Biochemist: An exposed phenylalanine sits on a helix of our target, a flavodoxin domain-containing protein from Desulfoluna, at the site modelled with a 65-residue minibinder.

The target is: MRKTLLVFYSRSGTTKALAEKIRARLGCDVDMEEVIDLKGRDGFFGNLTGGIDALFQRQTDIGSSTHDASGYDRIIIGTPVWYGNLAPAIRTWITQNATHINGSAMGFFCTFAGKGDARAGKKFQGVAKPMAPAFLSVQNGEKDEITLGKVAAFAESLT

The starting binder is: MNITLEMTEEEYADMLDYLKDMVEEYSKYPSEKEKYFAHLEAAEALEAQGPEPGEKTLPMAWLFF

Here is the predicted structure of the unmutated complex.
């Protein structure tokens, strides 16, 4: 079995819930790393400034990692889509770990409200530079049965 | 209602590219007319101000979609 690190950022819990579904489908040998954005992203102004920071491809201050990415065979990255981009916390994590993840086999998943998931996937590829990545995007409010079908397909493509 | 944002030349290019990408995407769906115009108005306002670094003032409606 591949040793997998599933790294994600979630503001409201939507991306975290998807991360948990993916982990449940993959089974054992998956470690979870929730990236903590140390900048306030809650409330109306936090949402607005967070979105602008994402659009401008800014980094942020993130909490200390509890897992070493170099110890894993496979890295899975999860983010909400903010204005067609990665959340700043996950962009920061990827940049800080670039030496270990560039050119690796990766999975990418995202949650989104309107449009922009394809654009976020391109931004992911530009910053993480993965080899043959698997992609999953789930629209907020999508029916669970559809989401679980997508998760199953995503997990199959990783194995 | 407007928002004023300080941006570099690179941030200007990224914002304009995002807005134009969304204009194209929403143009495919007549039901998305409000979102289409919100992004179009912002893209046109931003483009008219040019790429020189500094403050740019945009209509805000696109931020809520």
């Amino acid at each position: 079995m591949r040793k997998t690190l599933l790294v994600f950022y979630s503001r409201s819990g939507t991306t975290k819930a998807l991360a948990e579904k993916i982990r449940a489908r993959l089974g054992c040998d998956v470690d979870m790393e929730e990236v903590i954005d140390l900048k306030g992203r809650d409330g109306f102004f936090g949402n607005l400034t967070g979105g602008i920071d994402a659009l401008f491809q800014r980094q942020t201050d993130i909490g200390s990692s509890t897992h070493d990415a170099s110890g894993y065979d496979r890295i899975i990255i999860g983010t909400p889509v903010w204005y067609g981009n990665l959340a700043p916390a996950i962009r920061t994590w990827i940049t800080q770990n670039a030496t270990h993840i560039n050119g690796s086999a990766m999975g990418f998943f995202c949650t989104f409200a309107g449009k922009g998931d394809a654009r976020a996937g391109k931004k992911f590829q530009g910053v993480a530079k993965p080899m043959a990545p698997a992609f999953l995007s789930v629209q907020n409010g999508e029916k669970d049965e559809i989401t679980l079908g997508k998760v199953a397909a995503f997990a199959e493509s990783l194995t | 209602m407007n928002i004023t944002l300080e941006m570099t030349e690179e941030e200007y290019a990224d914002m304009l590219d995002y807005l134009k990408d969304m204009v194209e995407e929403y143009s495919k769906y007549p039901s998305e007319k409000e979102k289409y115009f919100a992004h179009l108005e912002a893209a046109e306002a931003l483009e008219a101000q040019g790429p020189e670094p500094g403050e740019k003032t945009l209509p805000m409606a696109w931020l809520f979609f």

Structural biologist: That is the target's F56, which shares the site with leucines, other aromatics and several basic residues. All structures and outcomes here are predictions, untested by experiment.

Biochemist: Does the first step, E11Y/D17E, leave the binder binding better or worse than the start?

Structural biologist: Worse, by prediction. In the binder's first helix, Y11 still lies against target F56 but trades a salt bridge to R58 for packing and a hydrogen bond. E17 keeps the bridge to target R119 and adds K123. Losing the R58 charge pair may outweigh that gain. The start remains the current lead.

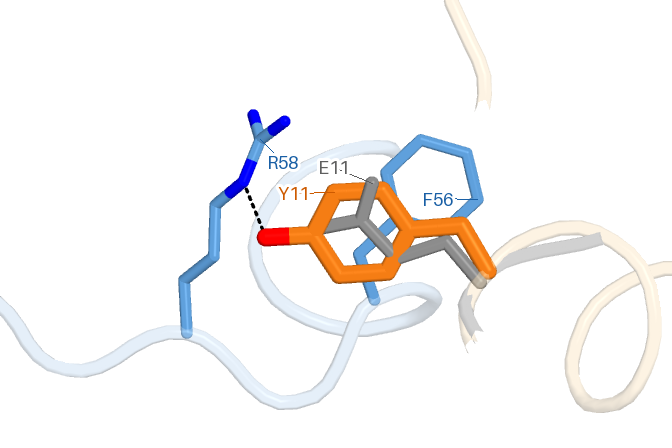
E11Y beside target F56 and R58, with the old side chain gray, the new one orange and target residues blue. Each close-up shows one of several predicted models, with close polar atoms joined by dashes; the discussion ignores those that don't recur across predictions.

Biochemist: Is the effect of W62I on affinity positive, negative or null?

Structural biologist: Strongly negative in the model. The tryptophan, in the binder's third helix, rests on target L55 and Y83. With isoleucine the binder cannot be placed reliably, perhaps because a small branched chain cannot replace that broad ring.

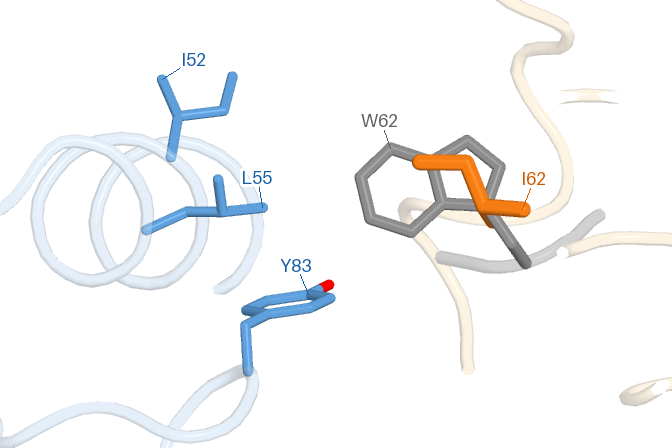
W62I with target I52, L55 and Y83.

Biochemist: Does E11P/F64Y make this a weaker binder?

Structural biologist: Yes, predicted weaker. Proline loses position 11's contacts with target F56 and R58 and may strain the helix. Y64 meets target F44 as phenylalanine does, and binder D14 gains bonds to target R119. I suspect proline, though its effect isn't isolated.

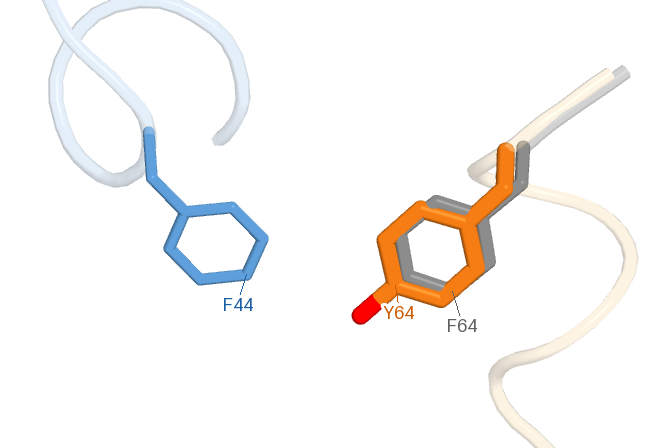
F64Y with target F44.

Biochemist: How would you tag M15R/Y26H: better, worse or tie?

Structural biologist: Far worse, as computed. In the current lead's first helix, M15 covers target L55 and F56, and Y26 leans on target K115. The variant has no dependable placement. A charge on that greasy patch is plausibly costly, but either mutation could be responsible.

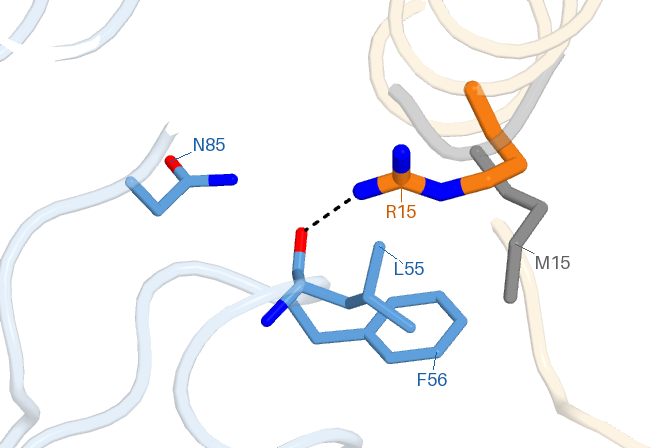
M15R with target L55, F56 and N85.

Biochemist: Is binding better or worse with E11D/E55V?

Structural biologist: Better, the model says. The shorter D11 retains both target F56 and the R58 salt bridge. Binder position 55, on the second strand, has no lasting target contact either way, so the contacts don't explain the gain. This becomes the current lead.

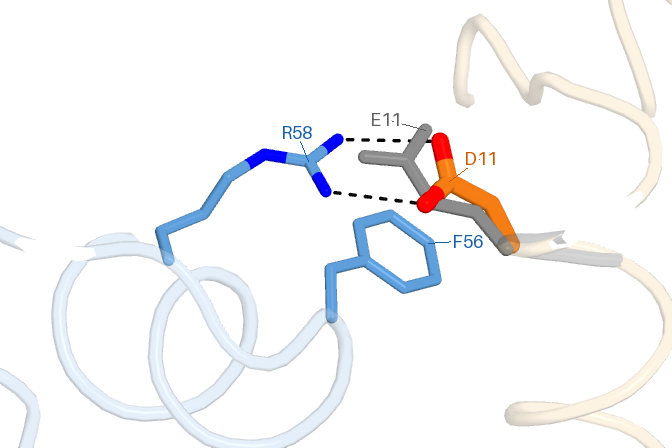
E11D with target F56 and R58.

Biochemist: What is the effect of E25Y/L63W on affinity?

Structural biologist: Strongly negative, by prediction. Binder Y25 presses on target K115, which glutamate only grazes, but binder Y26 loses its hold there. W63 keeps leucine's contacts with target L48 and Y83, adding G51, I52 and another hydrogen bond to Y83. More contact need not mean better fit; the bulk may crowd the interface.

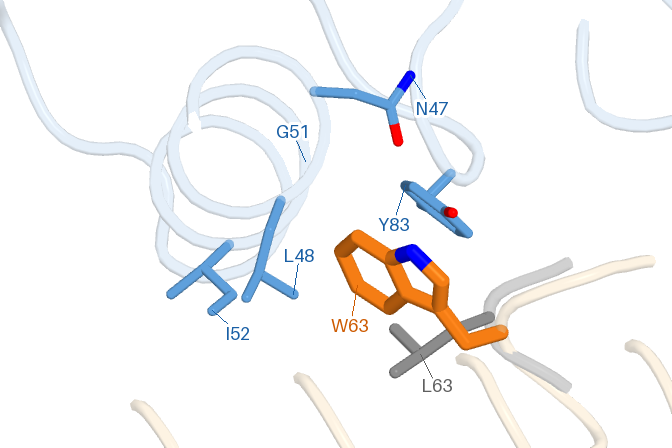
L63W with target L48, G51, I52 and Y83.

Biochemist: Does D11Q weaken binding?

Structural biologist: Yes, it is expected to. Glutamine stays against target F56 but, being neutral, loses the R58 salt bridge. Binder D14 gains a bridge to target K123, apparently without compensating. This step argues for an acid at 11.

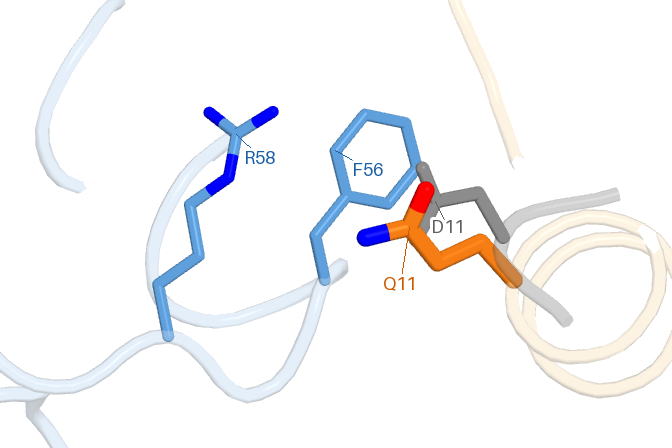
D11Q with target F56 and R58.

Biochemist: Better, worse or tie for W62F?

Structural biologist: Worse in the model. The smaller ring loses target L55 and only brushes Y83, while binder I3 slips off target L48. The setback is milder than with isoleucine, suggesting that both ring character and size matter.

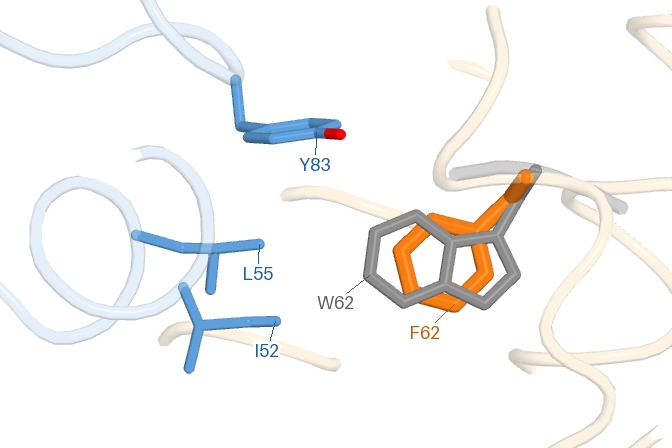
W62F with target I52, L55 and Y83.

Biochemist: Does D17E/Y18N bind better or worse than the current lead?

Structural biologist: Far worse, as predicted binding goes. In the current lead, D17 pairs with target R119, while Y18 reaches from the first helix to target L55, Y83, G84 and R119. The variant yields no trustworthy arrangement; asparagine probably cannot fill the ring's space.

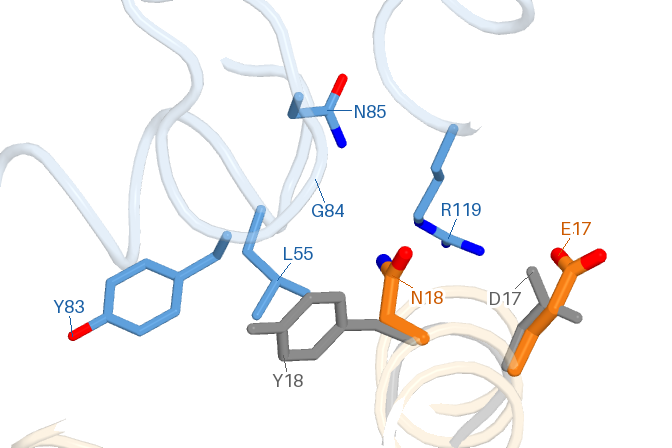
D17E/Y18N laid onto the earlier design's pose, with target L55, Y83, G84 and R119.

Biochemist: Is M22Q positive, negative or null for affinity?

Structural biologist: Negative, as computed. Either side chain only skims target K115, but neighbouring binder D21 loses its salt bridge to target R119. Methionine may help position this stretch of the first helix.

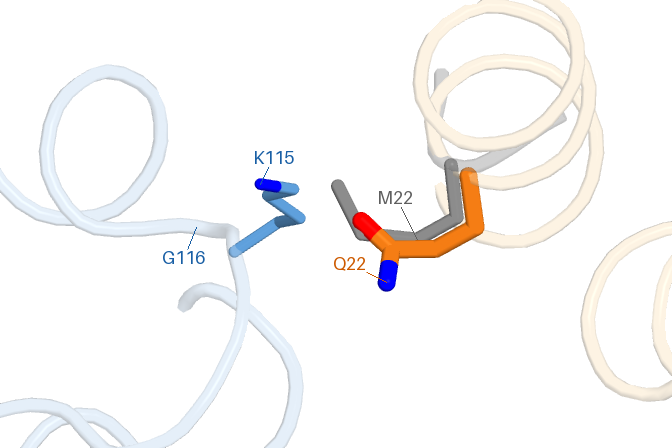
M22Q with target K115 and G116.

Biochemist: Does D17N/F64Y make the binder weaker?

Structural biologist: No, predicted binding is about unchanged. N17 replaces the salt bridge to target R119 with a hydrogen bond, and Y64, in the third helix, retains just a glancing contact with target F44. Neither original interaction looks essential, though opposing effects could cancel. The current lead stays.

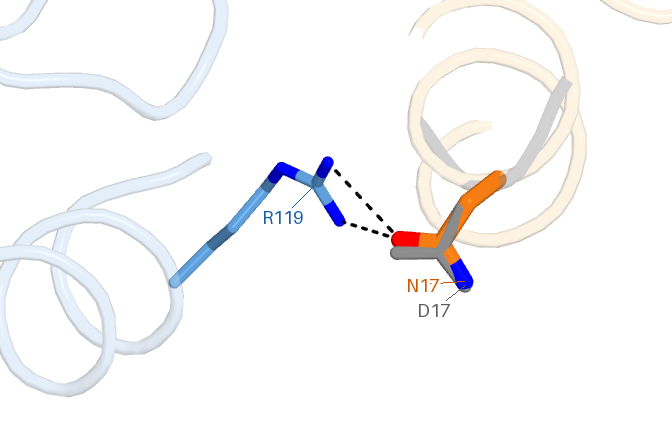
D17N with target R119.

Biochemist: Which tag fits D17E/Y18Q?

Structural biologist: Worse, by a wide predicted margin. No reliable complex emerges to show what replaces D17's bridge to target R119 or Y18's packing. Glutamine is longer than asparagine, but still offers a polar amide where the ring lies against target L55 and Y83.

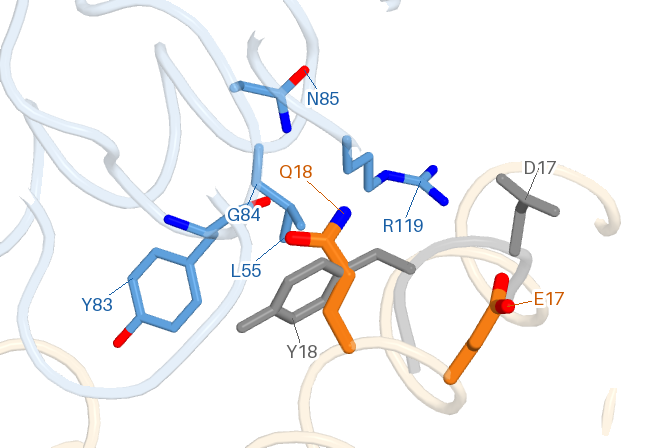
D17E/Y18Q with target L55, Y83, G84 and R119.

Biochemist: Does I3V/Y18A leave binding better or worse?

Structural biologist: Much worse in the model. Valine shortens the first-strand residue touching target L48, alanine removes the tyrosine ring, and the binder's placement becomes uncertain. Y18 never changes alone, but its loss is common to three large setbacks, which suggests an anchor.

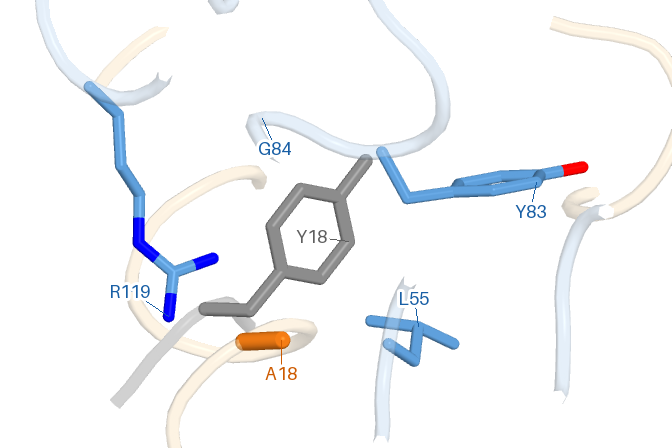
Y18A with target L55, Y83, G84 and R119.

Biochemist: Which way does M7W move affinity, if at all?

Structural biologist: Sharply down, by prediction. Like methionine, this first-strand tryptophan touches target F56, but its surroundings shift. Binder I3 moves from target L48 to I52, and binder L5 gains F56. Binder D11 loses target R58, while D14 exchanges target Q57 for R119. The rigid ring seems to displace its neighbours.

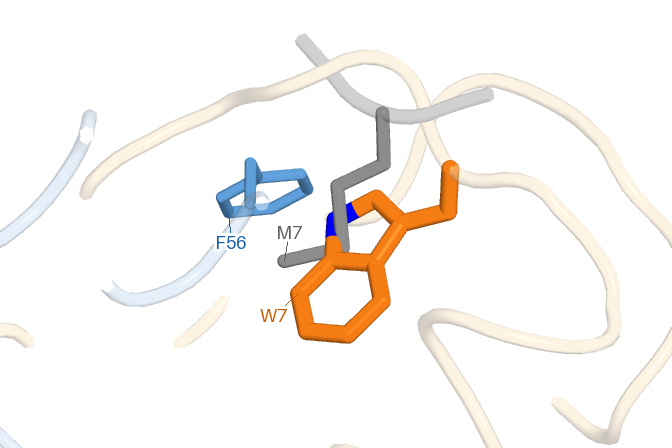
M7W with target F56.

Biochemist: Is D17S/S31D a weaker binder?

Structural biologist: No, a stronger one in the model. S17 hydrogen-bonds to target R119 in place of the salt bridge, and binder M22 settles against target K115. Binder loop position 31 makes no persistent contact before or after, though an acid might suit this basic site from a distance. Neither mutation can take sole credit, and both join the current lead.

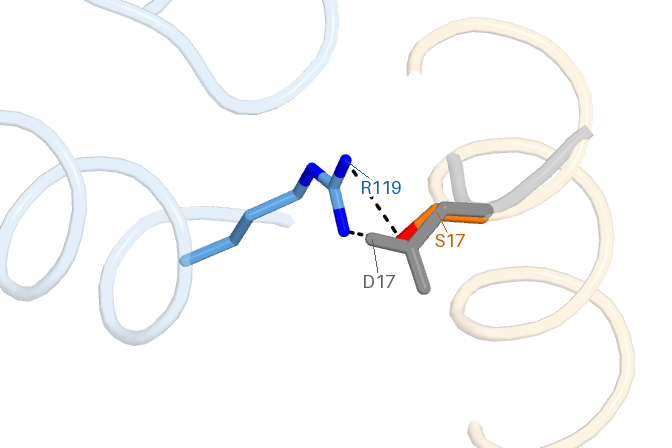
D17S with target R119.

Biochemist: And D14L: better, worse or tie?

Structural biologist: Better, as computed. In the current lead's first helix, D14 has a hydrogen bond to target Q57, a backbone hydrogen bond with R119 and a salt bridge to K123. Leucine gives these up to nestle against target F56 and Q57. Covering nonpolar surface probably pays more than polar bonds that compete with water. This mutation is kept.

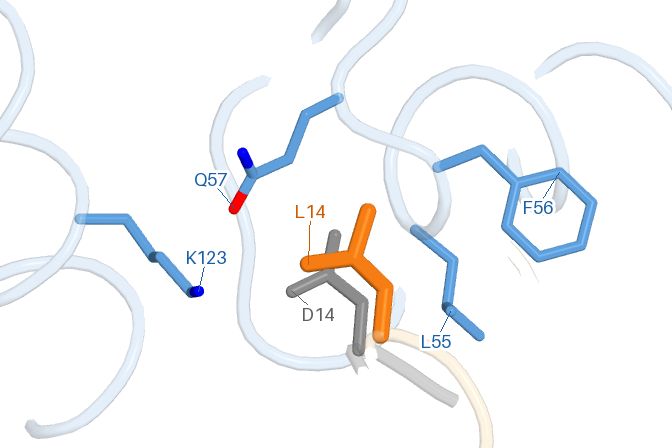
D14L with target L55, F56, Q57 and K123.

Biochemist: Which design comes out best overall?

Structural biologist: The one carrying E11D/D14L/D17S/S31D/E55V. It is predicted to bind far better than the start, with a confidently modelled interface.

Its sequence is: MNITLEMTEEDYALMLSYLKDMVEEYSKYPDEKEKYFAHLEAAEALEAQGPEPGVKTLPMAWLFF

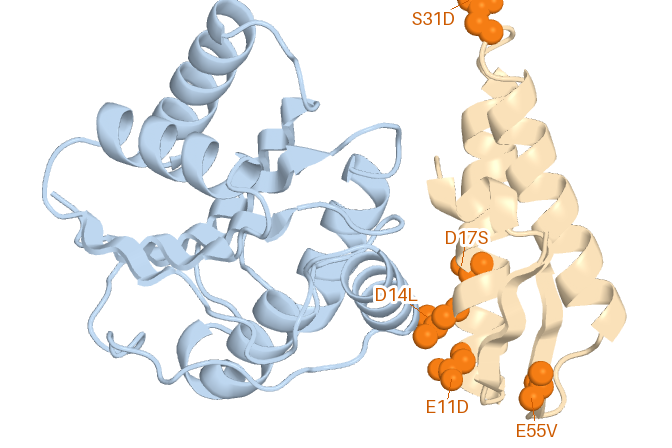
The final complex, with the target pale blue, the binder pale orange and side chains that differ from the start as orange spheres.

Biochemist: So what does this target want from a binder?

Structural biologist: The predictions favor a closely fitted hydrophobic centre. Binder W62 and, by inference, Y18 supply large rings against target L55 and Y83. Binder M7, L14 and M15 surround target F56 with nonaromatic, greasy chains, while binder I3, L5 and L63 cover target L48 and I52.

Around that centre, they favor an acid at binder position 11 for target R58, and binder D21 paired with target R119, apparently supported by M22. Position 17 can be small, neutral and polar, while binder E25, Y26 and Y29 rest against target K115.

They disfavor shrinking the central aromatics, neutralizing position 11, or putting tryptophan at 7 or glutamine at 22. Less certainly, since those mutations come in pairs, they discourage a charge at 15 and extra bulk at 25 or 63.